# Point mutations in a nanobody designed against a HIT domain-containing protein

The starting design was a 113-residue nanobody (VHH), modelled against a largely helical surface of a HIT domain-containing protein from Alteromonadaceae. All structures and binding outcomes described here were computed, and none was measured.

Target sequence: MSFCLDQRLQNDTIFLTDFSLCRLLLMNDKQYPWLILVPRVANLTEMHQLDLHQVTLYNQESMAVSQFLVDCYAPETLNIAALGNIVRQLHVHHIARFTSDKAWPKPIWGLYESQPYSDREVSEIRQQCLANESIKQLLVAPK

Starting nanobody: QVQLVESGGGLVQPGRSLRLSCAASGYSSGFGAMAWYRQAPGKQRELVASIDILGTARYADSVKGRFTISRDNGKNTVYLQMNSLKPEDTAVYYCNVRNTEYWGQGTQVTVSS

Modelled complex:
């Protein structure tokens, strides 16, 4: 069985890159710096379903994404969570949070309508992502 | 090696404007979030303004509405436009790559009659 990205994730996000295990997506809501890792494993719904090798890859990729958010946004904190209530496919949110952000101190889900990025903003985020030293070390070779 | 060089400081009268620049060199990847700090004699260094990779700025309350931070990623340069300068803005101004130990040498701003 092959990996297929959930249609709701596809519609709501912008592709940035693939790591060895996970697909890295940008949530299309510029109110929050918000990245999503999706392990490219068919029929995966929960973290405990990964084997030890896959968990090791996931952790390396999650740590690199966390460092990227810190480097680019200098946040007060990160929120990292997997929420499978609506989209069952395992996807892990990584969100840079600020005391000044619209939702502080609440979790960001369900509060405000999303505000999409411009094409220029997406291009800048992708460029910074692919050039970031932590991310760059984990990129797979281009096809 | 990474170097940050501030410029544009000087002596100005109250109500006047200055524009500071911070040029980064030796940085092999795009520089992330950037900030301006200032330190007056006998006081602790304080954050003045910061800017993220998308140009979203944040300001200390004491400078909101008067100062504007901006960046040119193509030139690896960060700017601080300082309008309506007051004597209490007198300080050495430093740029910093946020969450790193990379600091410039500073540029003096003196606001005095």
């Amino acid at each position: 069985m092959s990996f297929c990205l959930d249609q709701r994730l596809q519609n709501d996000t912008i592709f940035l890159t693939d790591f060895s295990l996970c697909r890295l997506l940008l949530m299309n809501d510029k109110q929050y710096p918000w990245l999503i890792l999706v392990p490219r494993v068919a029929n995966l719904t929960e973290m405990h379903q990964l084997d030890l090798h896959q968990v090791t890859l996931y952790n390396q990729e999650s740590m690199a994404v966390s460092q990227f958010l810190v480097d680019c946004y200098a946040p007060e904190t990160l929120n990292i969570a997997a929420l499978g209530n609506i989209v069952r496919q395992l996807h892990v949110h990584h969100i840079a949070r600020f005391t000044s952000d619209k939702a502080w101190p609440k979790p960001i889900w369900g509060l405000y309508e999303s505000q999409p990025y411009s094409d220029r903003e997406v291009s800048e985020i992708r460029q910074q992502c692919l050039a970031n030293e932590s991310i760059k070390q984990l990129l797979v070779a281009p096809k | 090696q990474v170097q940050l060089v501030e410029s544009g400081g000087g002596l100005v009268q109250p109500g006047r404007s200055l524009r500071l620049s911070c040029a980064a060199s030796g940085y092999s990847s795009g520089f992330g979030a950037m900030a301006w700090y200032r330190q007056a004699p006998g006081k602790q260094r304080e954050l003045v303004a910061s800017i993220d990779i998308l140009g979203t700025a944040r300001y200390a309350d004491s400078v909101k509405g008067r100062f504007t931070i901006s960046r040119d990623n193509g030139k690896n340069t960060v700017y601080l436009q300082m309008n309506s300068l007051k004597p209490e803005d007198t300080a050495v101004y430093y740029c910093n790559v946020r969450n790193t130990e990379y600091w410039g040498q500073g540029t003096q701003v003196t606001v005095s009659s």

Residues are numbered sequentially along each chain, not by an antibody scheme. In the starting model, nanobody A33 (CDR1) and I53 (CDR2) formed main-chain hydrogen bonds with the backbone of target D71 and C72, respectively. Within CDR2, D52 lay against target Y73, I53 against target C72, Y73 and Q128, L54 against target Y117, E121, E124 and I125, and R58 against target F98. From CDR3, R98 met target A74 and N99 met target V70.

Each candidate carried one nanobody mutation and was compared with its parent, the best design up to that point.

## I53->Y

The CDR2 mutation I53->Y was predicted to be very harmful. Isoleucine had fitted against target C72, Y73 and Q128, whereas the tyrosine candidate could not be placed reliably. The larger ring may have lacked room beside the backbone hydrogen bond to C72. The starting design remained the parent.

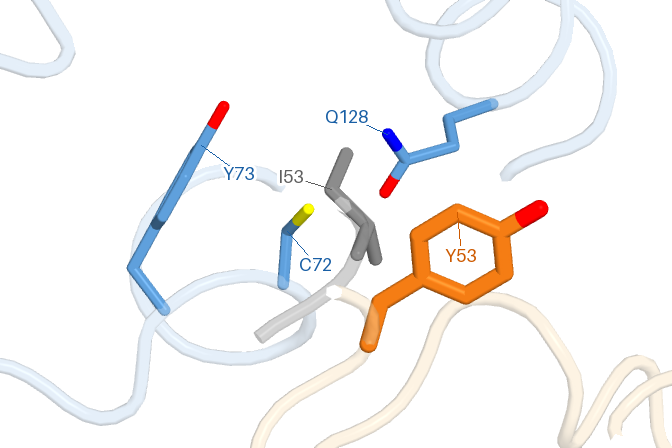
I53->Y with target C72, Y73 and Q128, showing the old side chain in gray, the new one in orange and target residues in blue. Throughout, dashed lines are the polar contacts of just the one model drawn; the discussion ignores those that don't recur across predictions.

## I53->L

Predicted affinity was lower with I53->L, and the mutation was dropped. The parent's defined contacts with target C72, Y73 and Q128 gave way to an uncertain binding mode. Leucine matches isoleucine in size and is similarly hydrophobic but branches one carbon farther out, which suggested that shape mattered at this site.

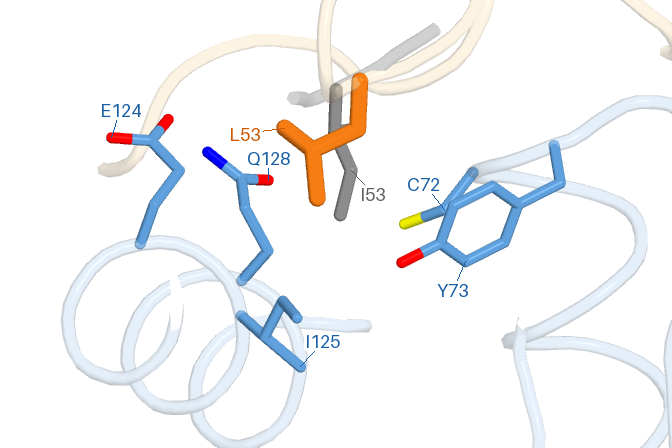
I53->L with target C72, Y73, E124, I125 and Q128.

## A33->I

In CDR1, A33->I was strongly disfavored by the calculation and was discarded. Alanine had shared a main-chain hydrogen bond with target D71, but no dependable arrangement emerged with isoleucine. Such a close approach of two backbones probably left little space for a bulky, branched side chain.

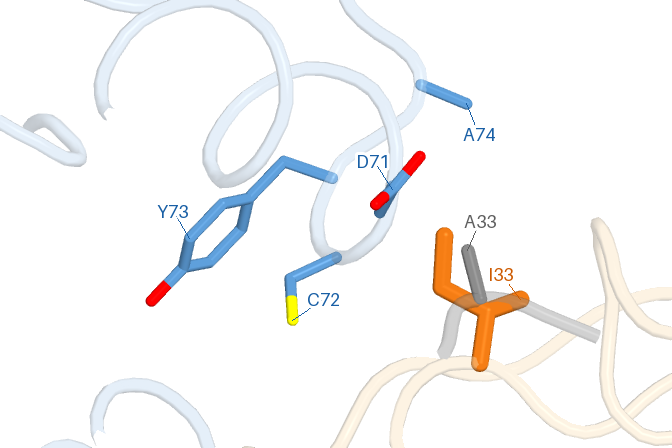
A33->I with target D71, C72, Y73 and A74.

## R58->Q

The CDR2 mutation R58->Q was predicted to be harmless, though it offered no gain and was not adopted. Arginine had rested on target F98, while the shorter, neutral glutamine only grazed target F98 and S100. Neither the positive charge nor close packing on this loop appeared essential.

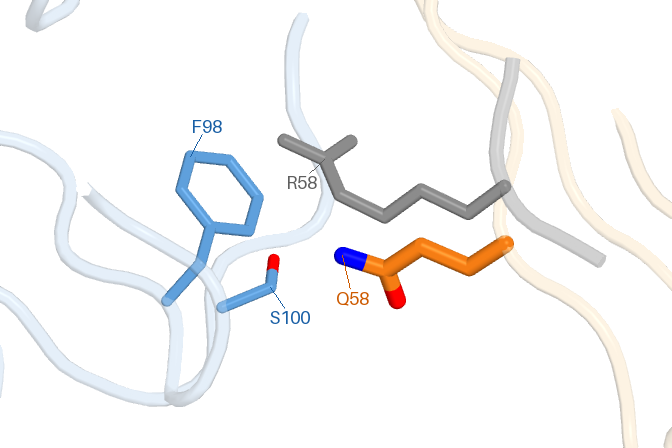
R58->Q with target F98 and S100.

## R98->Y

In CDR3, R98->Y was predicted to stabilize the complex, and this candidate became the parent. Tyrosine kept arginine's contact with target A74, and elsewhere nanobody A33 gained packing against target C72. A neutral ring may have suited the small, nonpolar A74 better than a flexible, charged chain, perhaps also letting CDR1 settle closer.

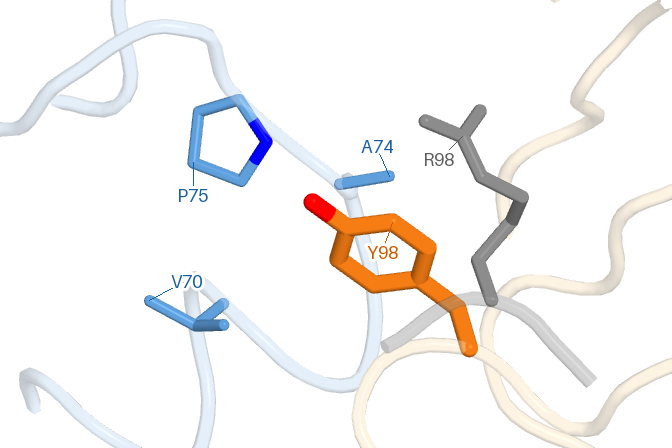
R98->Y with target V70, A74 and P75.

## R58->I

The calculation disfavored R58->I in CDR2, so arginine was retained. Both side chains lay against target F98, and the contacts therefore did not explain the loss. A more hydrophobic residue was not automatically a better partner for the aromatic ring.

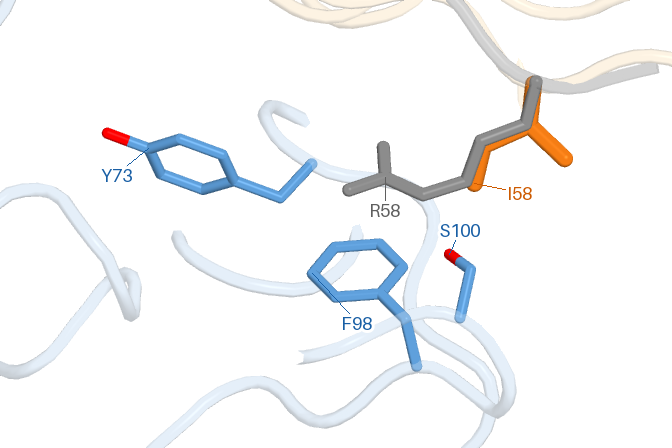
R58->I with target Y73, F98 and S100.

## D52->Y

The CDR2 mutation D52->Y was predicted to destabilize the complex severely and was rejected. Aspartate had sat against target Y73, whereas the tyrosine candidate had no well-defined position on the target. Added bulk or loss of the carboxylate could have been responsible, and this mutation did not separate the two.

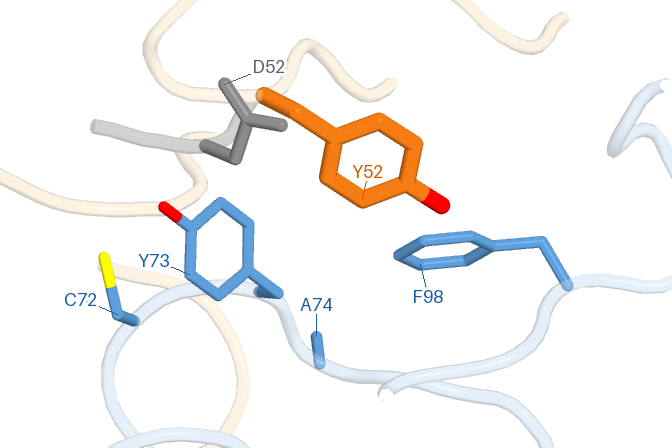
D52->Y with target C72, Y73, A74 and F98.

## G30->R

Predicted affinity was higher with G30->R in CDR1, which joined R98->Y in the new parent. Glycine had made only glancing contact with target Q128. Arginine formed a salt bridge with target E124, hydrogen-bonded to Q127 and lay along Q127 and Q128. Its long, cationic side chain was a plausible match for this polar helix face, although simply replacing a flexible glycine might also have steadied the loop.

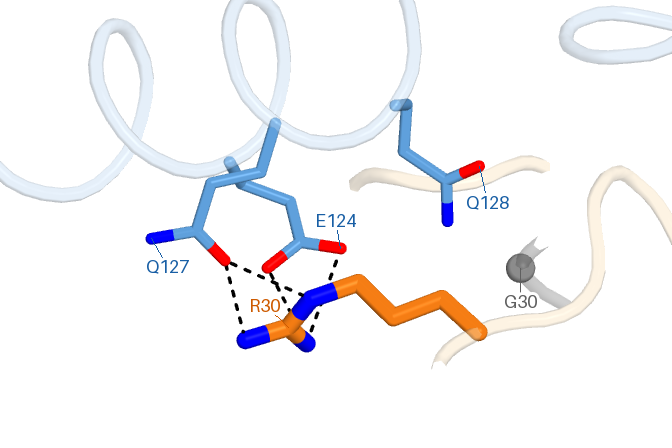
G30->R with target E124, Q127 and Q128.

## E101->D

The CDR3 mutation E101->D left predicted affinity essentially unchanged and was not carried forward. Neither residue made a persistent contact with the target. Shortening the side chain while keeping its charge presumably altered little at the interface.

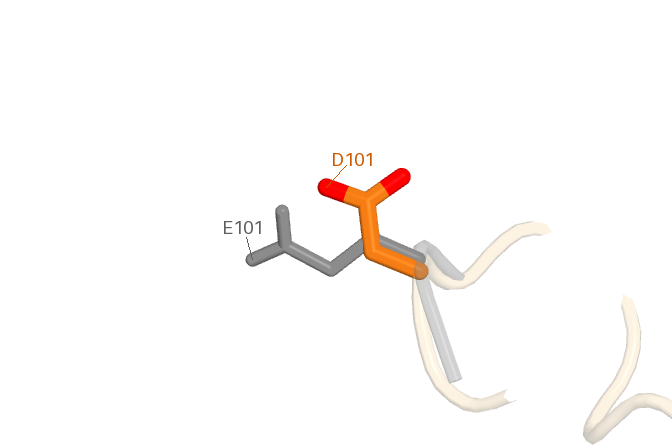
E101->D, with no target residue near enough to be drawn.

## A57->G

In CDR2, A57->G was predicted to be helpful and was added to the parent alongside G30->R and R98->Y. Neither alanine nor glycine consistently touched the target, so direct contacts did not account for the gain. Glycine permits a wider range of backbone angles and may have eased the loop that presented nanobody D52, I53 and L54.

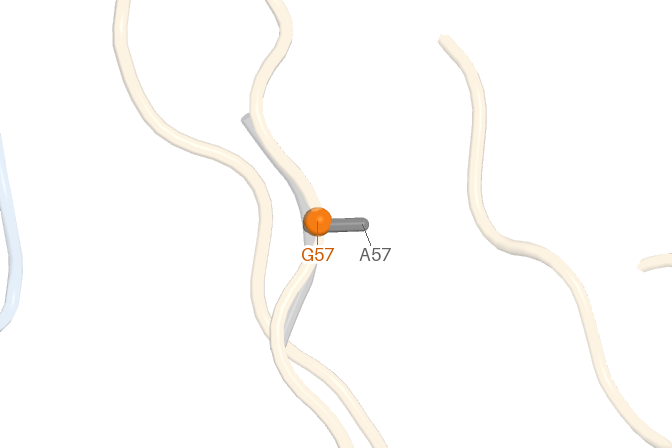
A57->G, with no target residue near enough to be drawn.

## Y98->W

The calculation neither favored nor disfavored Y98->W in CDR3, and tyrosine stayed. Tryptophan preserved the contact with target A74, added packing against target V70 and hydrogen-bonded to the V70 backbone. The site apparently accommodated either aromatic residue, but the extra contacts brought no clear predicted benefit.

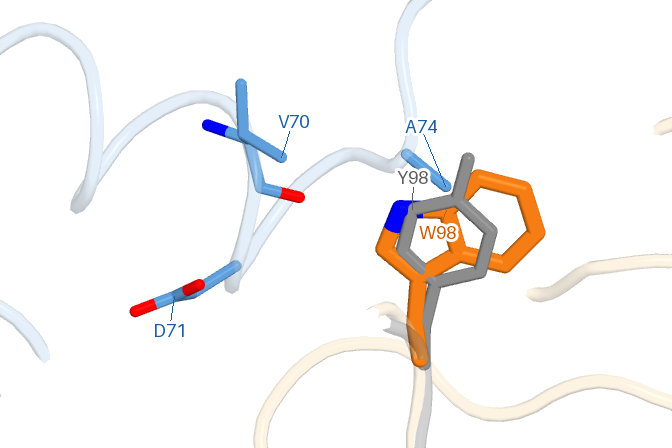
Y98->W with target V70, D71 and A74.

## D52->N

Predicted affinity was much lower with D52->N in CDR2, and the parent was kept. Asparagine lay against target Y73 just as aspartate had, so the contacts offered no explanation. Because the two residues are nearly the same size, the result pointed to the carboxylate's charge or hydrogen-bonding pattern, possibly through a role in shaping the loop.

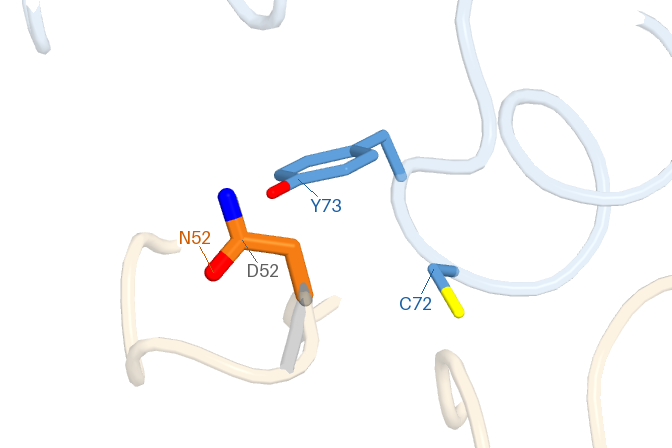
D52->N with target C72 and Y73.

## I53->T

The CDR2 mutation I53->T was heavily disfavored by the calculation and was set aside. In this parent, isoleucine contacted target C72, Y73, I125 and Q128. Threonine retained the main-chain hydrogen bond to C72 and the packing against C72 and Q128, and it added a hydrogen bond to Q128, but it lost Y73 and I125. The new polar interaction seemingly could not compensate for the missing hydrophobic contact.

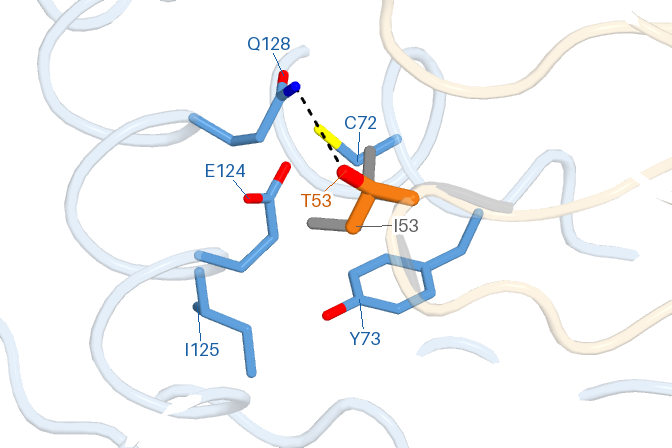
I53->T with target C72, Y73, E124, I125 and Q128.

## D52->K

The charge reversal D52->K in CDR2 was predicted to be highly harmful and was not retained. Where aspartate had rested on target Y73, lysine yielded no trustworthy model of the complex. Together with the tyrosine and asparagine candidates, this suggested a need for a short, acidic side chain.

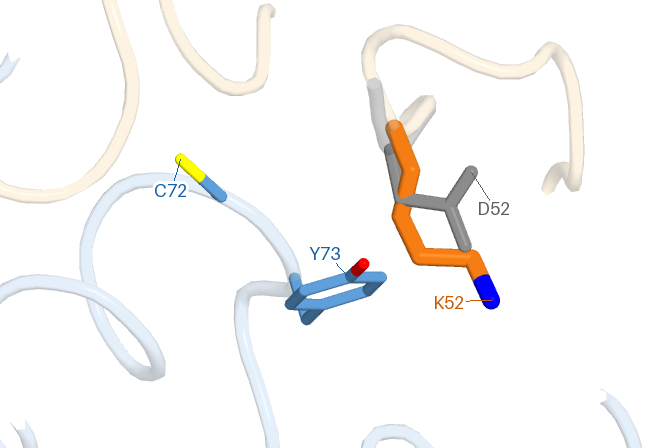
D52->K, with the variant laid onto the earlier design's pose, beside target C72 and Y73.

## R30->N

In CDR1, R30->N was predicted to be harmless but no improvement, so arginine remained. The salt bridge to target E124 and the hydrogen bond to target Q127 disappeared, and asparagine only brushed Q127 and Q128. Those bonds thus appeared dispensable, and the earlier gain from G30->R may have owed more to replacing glycine than to pairing charges.

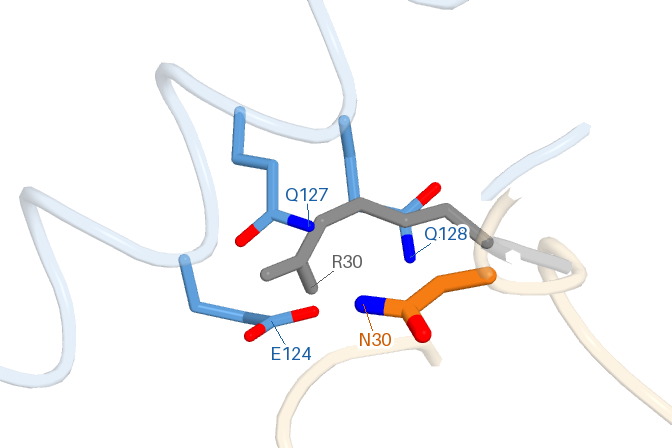
R30->N with target E124, Q127 and Q128.

## L54->N

The CDR2 mutation L54->N was predicted to destabilize the complex greatly and was rejected. Leucine had covered target Y117, E121, E124 and I125, whereas asparagine scarcely reached target Y73 and I125. Nanobody R30 also lost its hydrogen bond to target Q127, and nanobody I53 lost its contact with target I125. A polar amide was probably a poor match for the nonpolar surface formed by Y117, I125 and the glutamate methylene groups, and its effect seemed to spread to neighboring contacts.

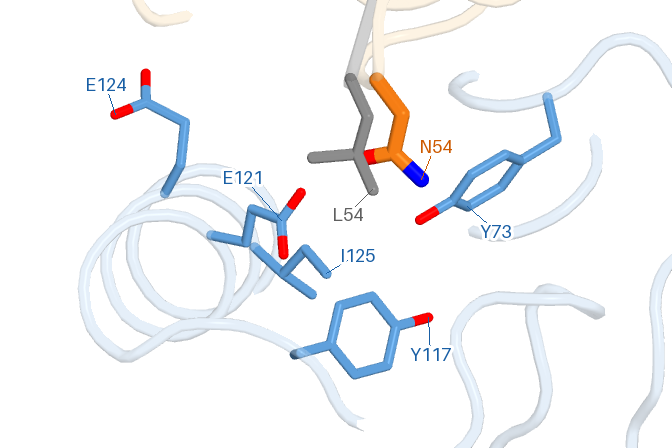
L54->N with target Y73, Y117, E121, E124 and I125.

## The final design: G30->R, A57->G and R98->Y

The best design combined G30->R, A57->G and R98->Y. Its predicted affinity was much higher than that of the starting design, and its interface was modelled with confidence. It preserved the main-chain hydrogen bonds to target D71 and C72, and the backbone of nanobody F31 also hydrogen-bonded to target Q128.

Final nanobody: QVQLVESGGGLVQPGRSLRLSCAASGYSSRFGAMAWYRQAPGKQRELVASIDILGTGRYADSVKGRFTISRDNGKNTVYLQMNSLKPEDTAVYYCNVYNTEYWGQGTQVTVSS

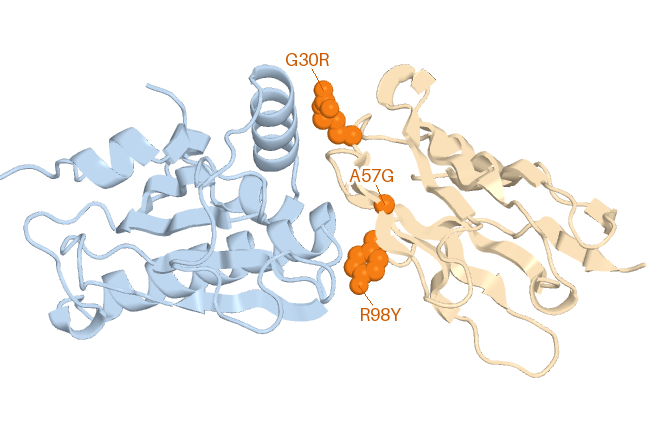
The whole final complex, with the target in pale blue, the nanobody in pale orange and the side chains that differ from the start as orange spheres.

## What the predictions favored

The predictions favored an interface built on nanobody positions 52 to 54 and on backbone pairing with target D71 and C72. They called for aspartate at 52 beside target Y73, isoleucine at 53 against target C72, Y73, I125 and Q128, and a hydrophobic leucine at 54 over target Y117 and I125. At nanobody position 33, where the backbones met, small alanine was preferred to isoleucine.

Around this core, the calculation favored an aromatic residue at nanobody position 98 and glycine at 57. Arginine was preferred to glycine at 30, with asparagine doing about as well as arginine. Position 58 accepted arginine or glutamine, and 101 accepted either acidic residue.

By these predictions, the changes to avoid were removing the carboxylate at 52, altering the shape or polarity of 53, making 54 polar, and placing isoleucine at 33 or 58. An added hydrogen bond or salt bridge was not by itself a reliable sign of higher predicted affinity.